# Fitting a minibinder to an SKP1-like protein

A tryptophan stands out near the C-terminus of the target, an SKP1-like protein from the Pooideae grasses. It lies at one end of a largely helical site, which the starting design, a 71-residue minibinder, meets with three helices.

Target sequence: MAEAEADKMLTLLSSDGVTFDVKESVAMESQTIKNMIDEGCTGIIPLPNVSSKILALVNEYCSKHVLARAAAGADGDAPADATAPTSKAADDELESFDAGFVKVDQTILFELILAANYLDIKGLLDLTCQAVADIIKEKTPEEIRKVFNIENDFSEEEEAAVRRENQWAFE

Starting design: MLEILALLFNHFEEKVKKAKKRSKKIDKELRALIEKMAIFLIYIVKGDKKKIKEVMKEIKETAKKLKKALQ

Every structure and outcome here is a computer prediction, and none is a laboratory measurement. Each mutant is made from, and compared with, the best design so far. Substitutions are always in the binder, and residues numbered above 100 belong to the target.

## The central helix

The first mutant combines Ala6 to Leu in helix 1 with Ile42 to Arg in helix 2. Ala6 only grazes the target's Pro141 and Ile144, whereas Ile42 nestles against Phe110, Ile113 and Leu114. With both in place, the binder is predicted to bind far worse, and the pair is dropped. No reliable bound arrangement emerges. Burying a charge in a nonpolar patch is a likely cause, although crowding by Leu6 may contribute.

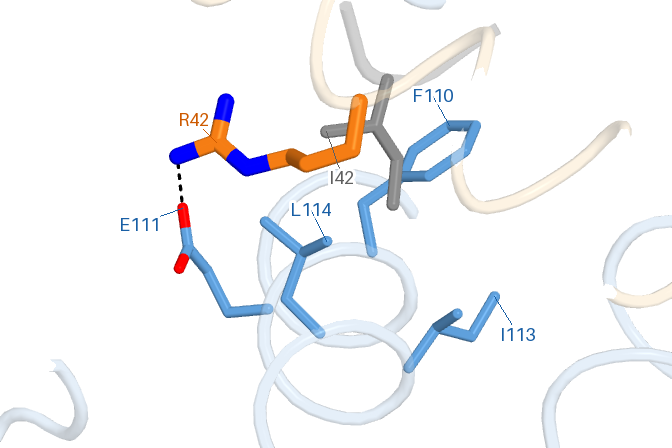
Ile42 to Arg, with the old side chain gray, the new one orange, and target Phe110, Glu111, Ile113 and Leu114 blue. Throughout, dashed lines are the polar contacts of just the one model drawn; a bond that most other predictions lack is treated as absent in the text.

Lys46 to Tyr changes a helix 2 residue that forms a salt bridge with the target's Glu111. In silico, this should leave affinity about the same, so lysine stays. Tyrosine hydrogen bonds to the same glutamate, suggesting that one polar contact can stand in for another here.

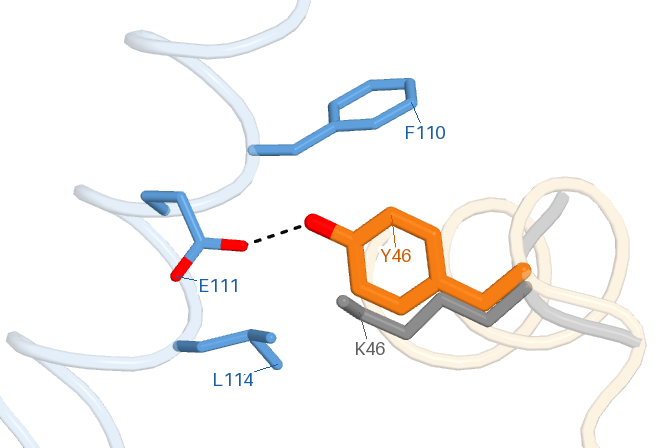
Lys46 to Tyr beside target Phe110, Glu111 and Leu114.

Leu41 to Met alters a helix 2 side chain resting on the target's Phe110 and Phe148. The substitution seems to diminish predicted affinity and is set aside. Methionine keeps Phe148 but exchanges Phe110 for Ile136, while the binder's Met1 and Lys46 lose polar contacts. The flexible chain may fill this space less snugly than leucine.

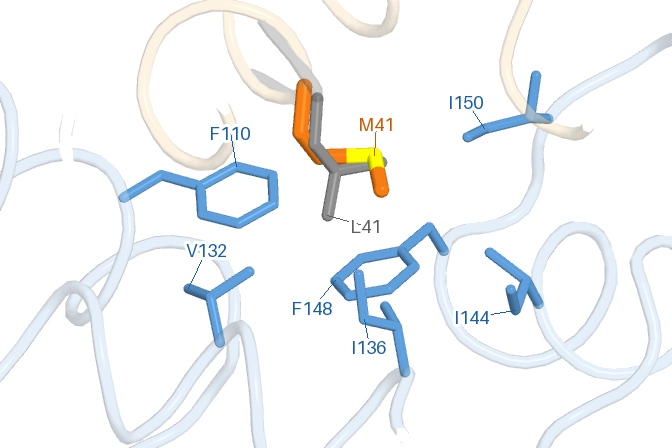
Leu41 to Met among target Phe110, Ile136 and Phe148.

Ala38 to Val enlarges a helix 2 residue facing the target's Cys129 and Val132. With valine in place, the binder is expected to bind better, and this mutant becomes the best design so far. Valine keeps both contacts and, in this model, reaches Ile113. Its added methyl groups probably fill space that alanine leaves empty.

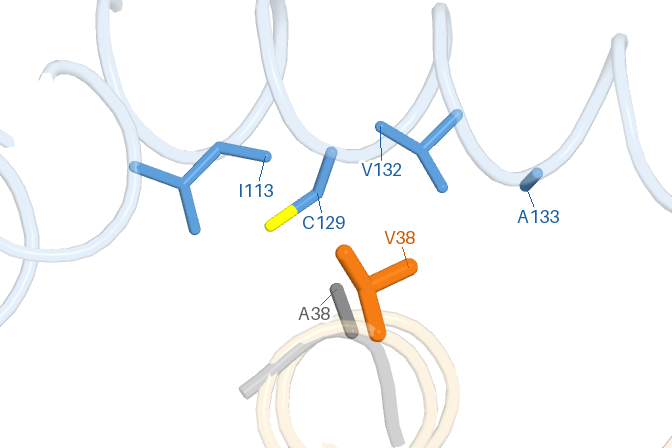
Ala38 to Val facing target Ile113, Cys129 and Val132.

## The target's terminal helix and neighboring surfaces

Leu7 to Trp in helix 1 comes with Lys60 to Leu in helix 3. The original residues touch the target's Phe170 and Trp168, respectively. In silico, the pair should scarcely alter affinity, and it is not kept. Trp7 remains on Phe170, Leu60 shifts to Asn166, and the binder's His11 loses its hydrogen bond to Ala169. Gains and losses may simply cancel.

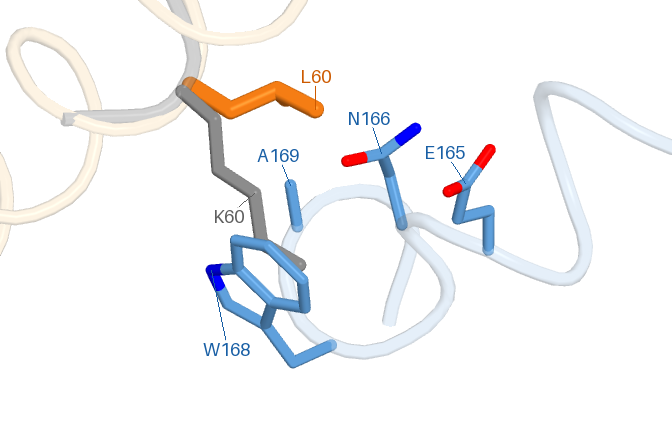
Lys60 to Leu near target Glu165, Asn166 and Trp168.

Ile4 to Ala and Leu7 to Val trim helix 1 where it meets the target's Val162 and Phe170, respectively. The pair seems to leave predicted affinity intact, and the best design so far stands. Ala4 has no stable contact, while Val7 still reaches Phe170. Isoleucine's packing at position 4 therefore appears dispensable.

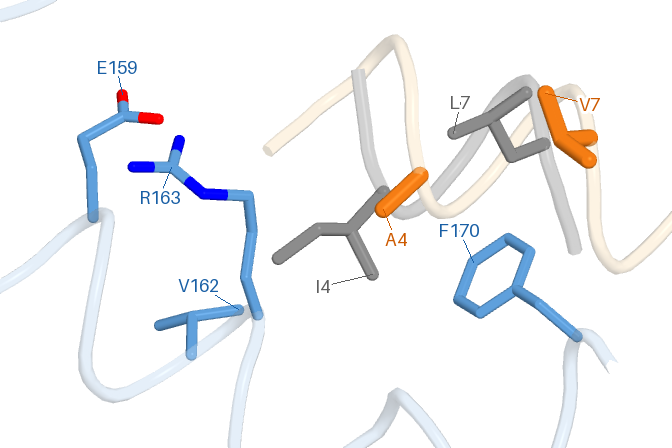
Ile4 to Ala and Leu7 to Val beside target Glu159, Val162, Arg163 and Phe170.

The next mutant pairs Glu3 to Asp with Leu41 to Tyr. Glu3, in helix 1, touches the target's Pro141 and forms a salt bridge with Arg145, while Leu41 now lies against Ile136 and Phe148. With these substitutions, the modelled binder plausibly binds far worse, and neither is retained. The shorter Asp3 loses the salt bridge, and Tyr41 finds no settled contact, perhaps because its ring is too large. Either loss could matter.

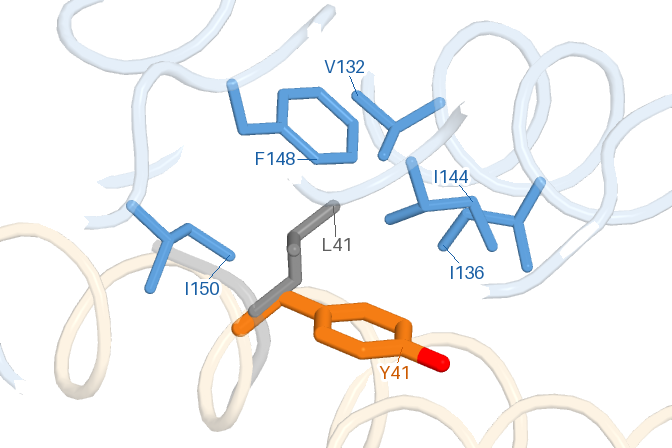
Leu41 to Tyr among target Ile136, Ile144 and Phe148.

Phe12 to Tyr in helix 1 and Lys60 to Met in helix 3 replace residues that both touch the target's Trp168. In silico, they should raise affinity, and both are carried forward. Tyr12 lies against Ala169 and hydrogen bonds to its backbone, while Met60 meets Asn166. The added hydroxyl is an attractive explanation, since Leu60 also reaches Asn166 in a mutant with no net gain, but neither substitution is tested alone.

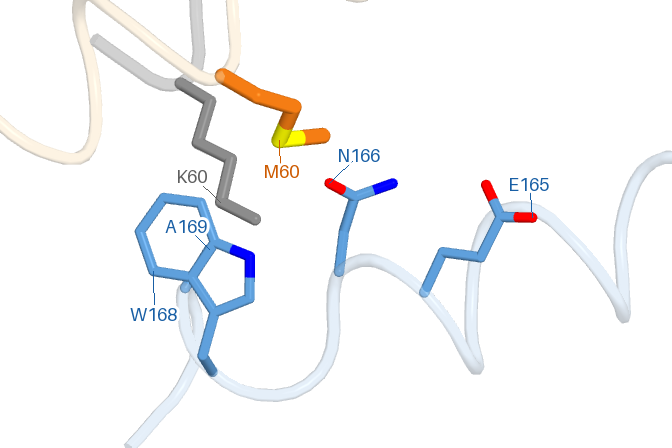
Lys60 to Met near target Asn166, Trp168 and Ala169.

## The nonpolar center and its rim

Glu35 to Lys accompanies Val38 to Ala in helix 2. Glu35 touches the target's Leu125 and Cys129, close to the like-charged Asp126, and Val38 touches Cys129 and Val132. The pair seems to diminish predicted affinity greatly and is discarded. Both positions keep their packing partners and the charge repulsion disappears, so these contacts explain little. Undoing the favorable valine probably accounts for part of the loss, while lysine's share is unknown.

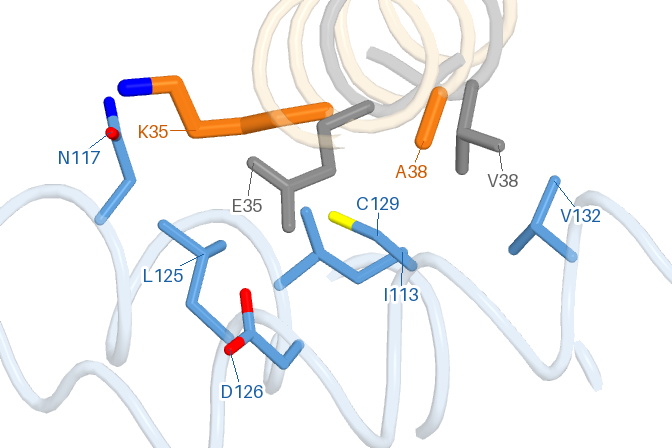
Glu35 to Lys and Val38 to Ala opposite target Leu125, Asp126, Cys129 and Val132.

Leu2 to Phe and Ile42 to Tyr introduce aromatic rings. Leu2, in helix 1, sits among the target's Pro141, Ile144 and Arg145, and Ile42 among Phe110, Ile113 and Leu114. With both rings in place, the binder is predicted to bind far worse, so the original residues stay. The complex cannot be modelled with confidence. Either ring may be too bulky for its recess.

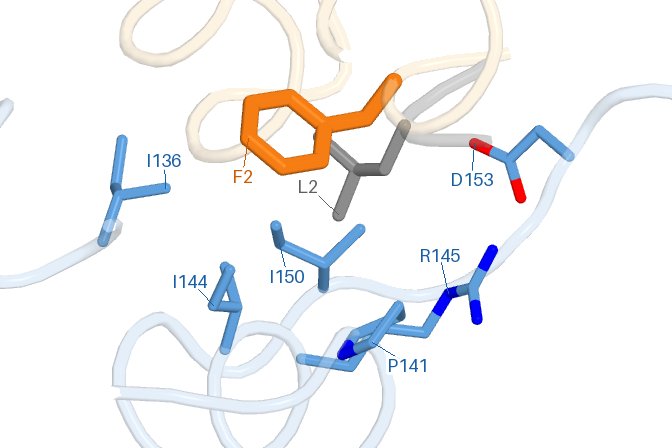
Leu2 to Phe beside target Pro141, Ile144 and Arg145.

Leu8 to Val shortens a helix 1 residue on the target's Phe170, while Val38 to Thr changes the side chain facing Cys129 and Val132. In silico, the combination should lower affinity, and it is not adopted. Those contacts persist, and Thr38 also touches Ile113. Threonine has valine's shape, so burying its hydroxyl may be costly; Val8 may also cover Phe170 less well.

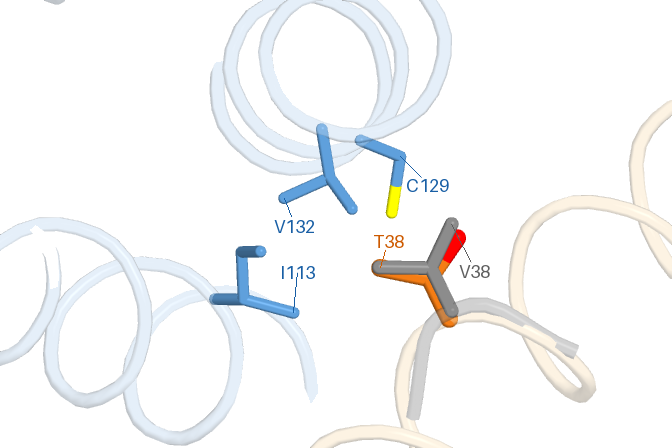
Val38 to Thr facing target Ile113, Cys129 and Val132.

Ile44 to Trp in helix 2 is paired with Met60 to Ile. The outgoing residues contact the target's Ile150 and Asn166, respectively. These substitutions seem to cut predicted affinity sharply, and both are dropped. Trp44 keeps Ile150 and adds Phe154, but Ile60 only brushes the target, and the binder's Leu2 and Val45 lose Arg145 and Phe148, respectively. The large ring may displace its neighbors, or the shorter reach of Ile60 may be responsible.

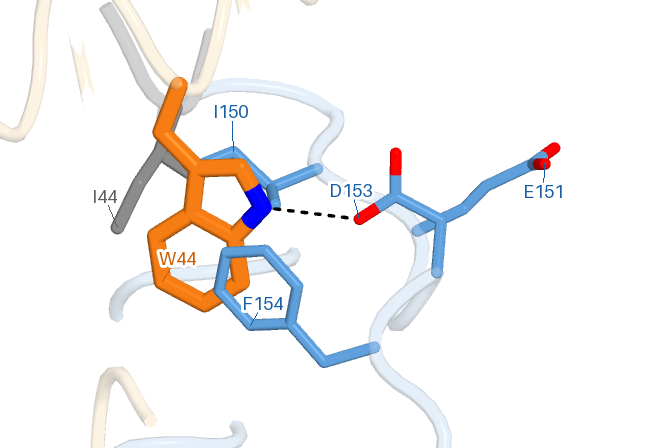
Ile44 to Trp near target Ile150, Asp153 and Phe154.

Leu2 to Gln and Leu41 to Ile change one leucine lying against the target's Pro141, Ile144 and Arg145 and another against Phe148. With this pair in place, the binder is expected to bind far worse, and both leucines remain. Gln2 holds only Arg145, while Ile41 touches Ile136 and Phe148. Lost nonpolar packing at position 2 is a reasonable explanation, though altered branching at position 41 could add to it.

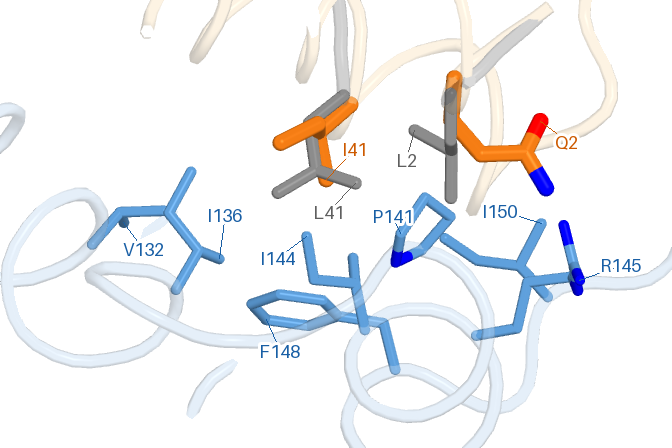
Leu41 to Ile and Leu2 to Gln among target Ile136, Pro141, Ile144, Arg145 and Phe148.

Leu7 to Phe, on the target's Phe170, comes with Val38 to Pro, opposite Cys129 and Val132. In silico, they should lower affinity substantially, and the mutant is set aside. Both new residues keep those partners, so the cause may lie in the backbone. Proline lacks the amide hydrogen needed within a helix and probably distorts helix 2, although an effect of Phe7 cannot be excluded.

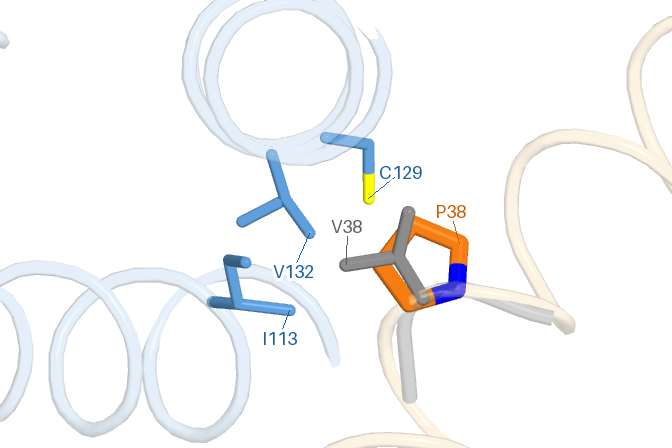
Val38 to Pro facing target Ile113, Cys129 and Val132.

## The surface around the target's Phe170

Ile4 to Phe is combined with Lys53 to Arg. Ile4 now touches the target's Glu159, Val162 and Arg163, whereas Lys53, in helix 3, has no lasting target contact. The pair seems to enhance predicted affinity and gives a new best design so far. Phe4 spreads across Val162, Arg163, Asn166 and Phe170, and its backbone hydrogen bonds to Glu159. Arg53 still has no steady partner, making the broad ring the likelier contributor, though its effect is not isolated.

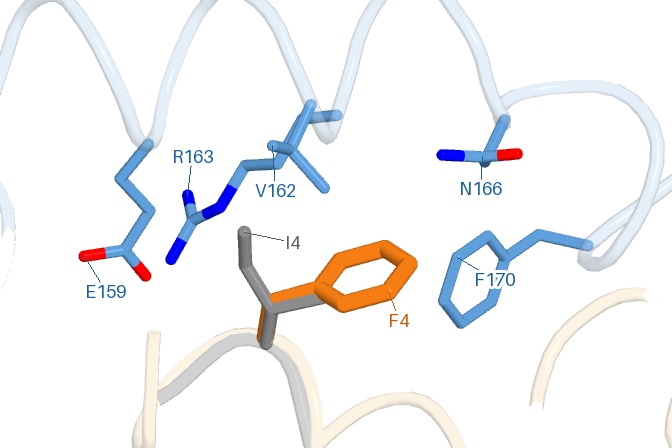
Ile4 to Phe among target Glu159, Val162, Arg163, Asn166 and Phe170.

Leu8 to Ile moves the branch point of a side chain resting on the target's Phe170. With isoleucine in place, the modelled binder plausibly binds worse, so leucine stays. The contact survives and offers no explanation. Isoleucine and the earlier valine both branch next to the backbone, which may suit this helical position less well.

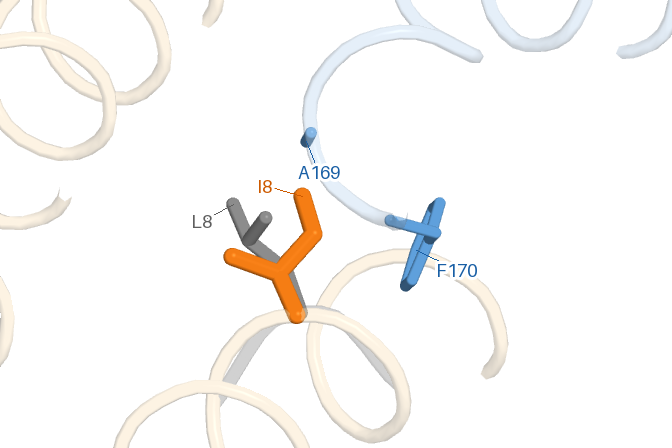
Leu8 to Ile beside target Ala169 and Phe170.

Leu7 to Gln in helix 1 and Tyr43 to Ala in helix 2 replace residues on the target's Phe170 and Leu114, respectively. In silico, they should lower affinity, and neither is kept. Gln7 retains Phe170 and adds a hydrogen bond to Arg163, but Ala43 no longer reaches Leu114. Since other mutants tolerate changes at position 7, the missing tyrosine ring is the more probable cause.

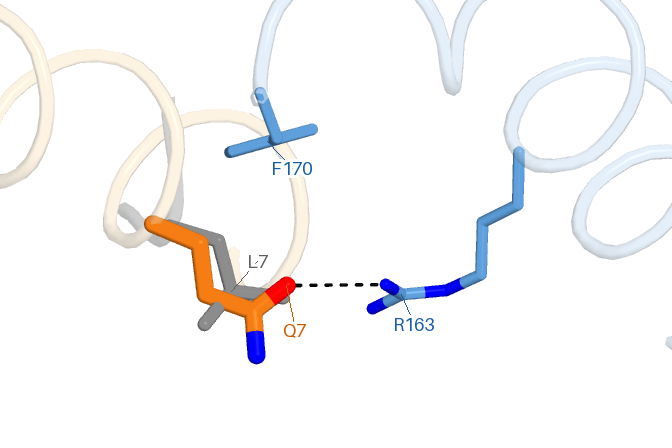
Leu7 to Gln beside target Arg163 and Phe170.

## The whole interface

The best design overall carries Ile4 to Phe, Phe12 to Tyr, Ala38 to Val, Lys53 to Arg and Lys60 to Met. It is predicted to bind far better than the starting design, and its interface is modelled with confidence.

Final design: MLEFLALLFNHYEEKVKKAKKRSKKIDKELRALIEKMVIFLIYIVKGDKKKIREVMKEIMETAKKLKKALQ

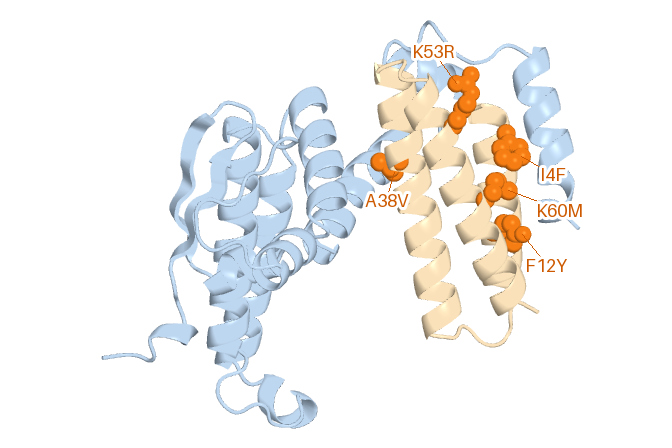
The final complex, with the target pale blue, the binder pale orange and the side chains that differ from the start as orange spheres.

The predictions favor a closely fitted nonpolar face on helix 2: valine at position 38 against the target's Cys129 and Val132, leucine at 41 against Phe148, and isoleucine at 42 against Phe110, Ile113 and Leu114. On helix 1, they favor leucine at 2 beside Pro141 and Ile144, and leucine at 8 on Phe170. Single substitutions support the choices at positions 8, 38 and 41, while the others rest on pairs.

Along the target's terminal helix, paired substitutions favor an aromatic ring at binder position 4, a hydrogen-bonding tyrosine at 12 and a flexible methionine at 60. Positions 7 and 46 appear more permissive, whereas the Glu3 salt bridge and the Tyr43 ring seem worth preserving.

The predictions disfavor designs with charge or extra bulk at position 42, polar or aromatic residues at 2, threonine or proline at 38, tryptophan at 44, or branching next to the backbone at 8. For this target, the shape of a nonpolar side chain appears to matter along with its hydrophobicity.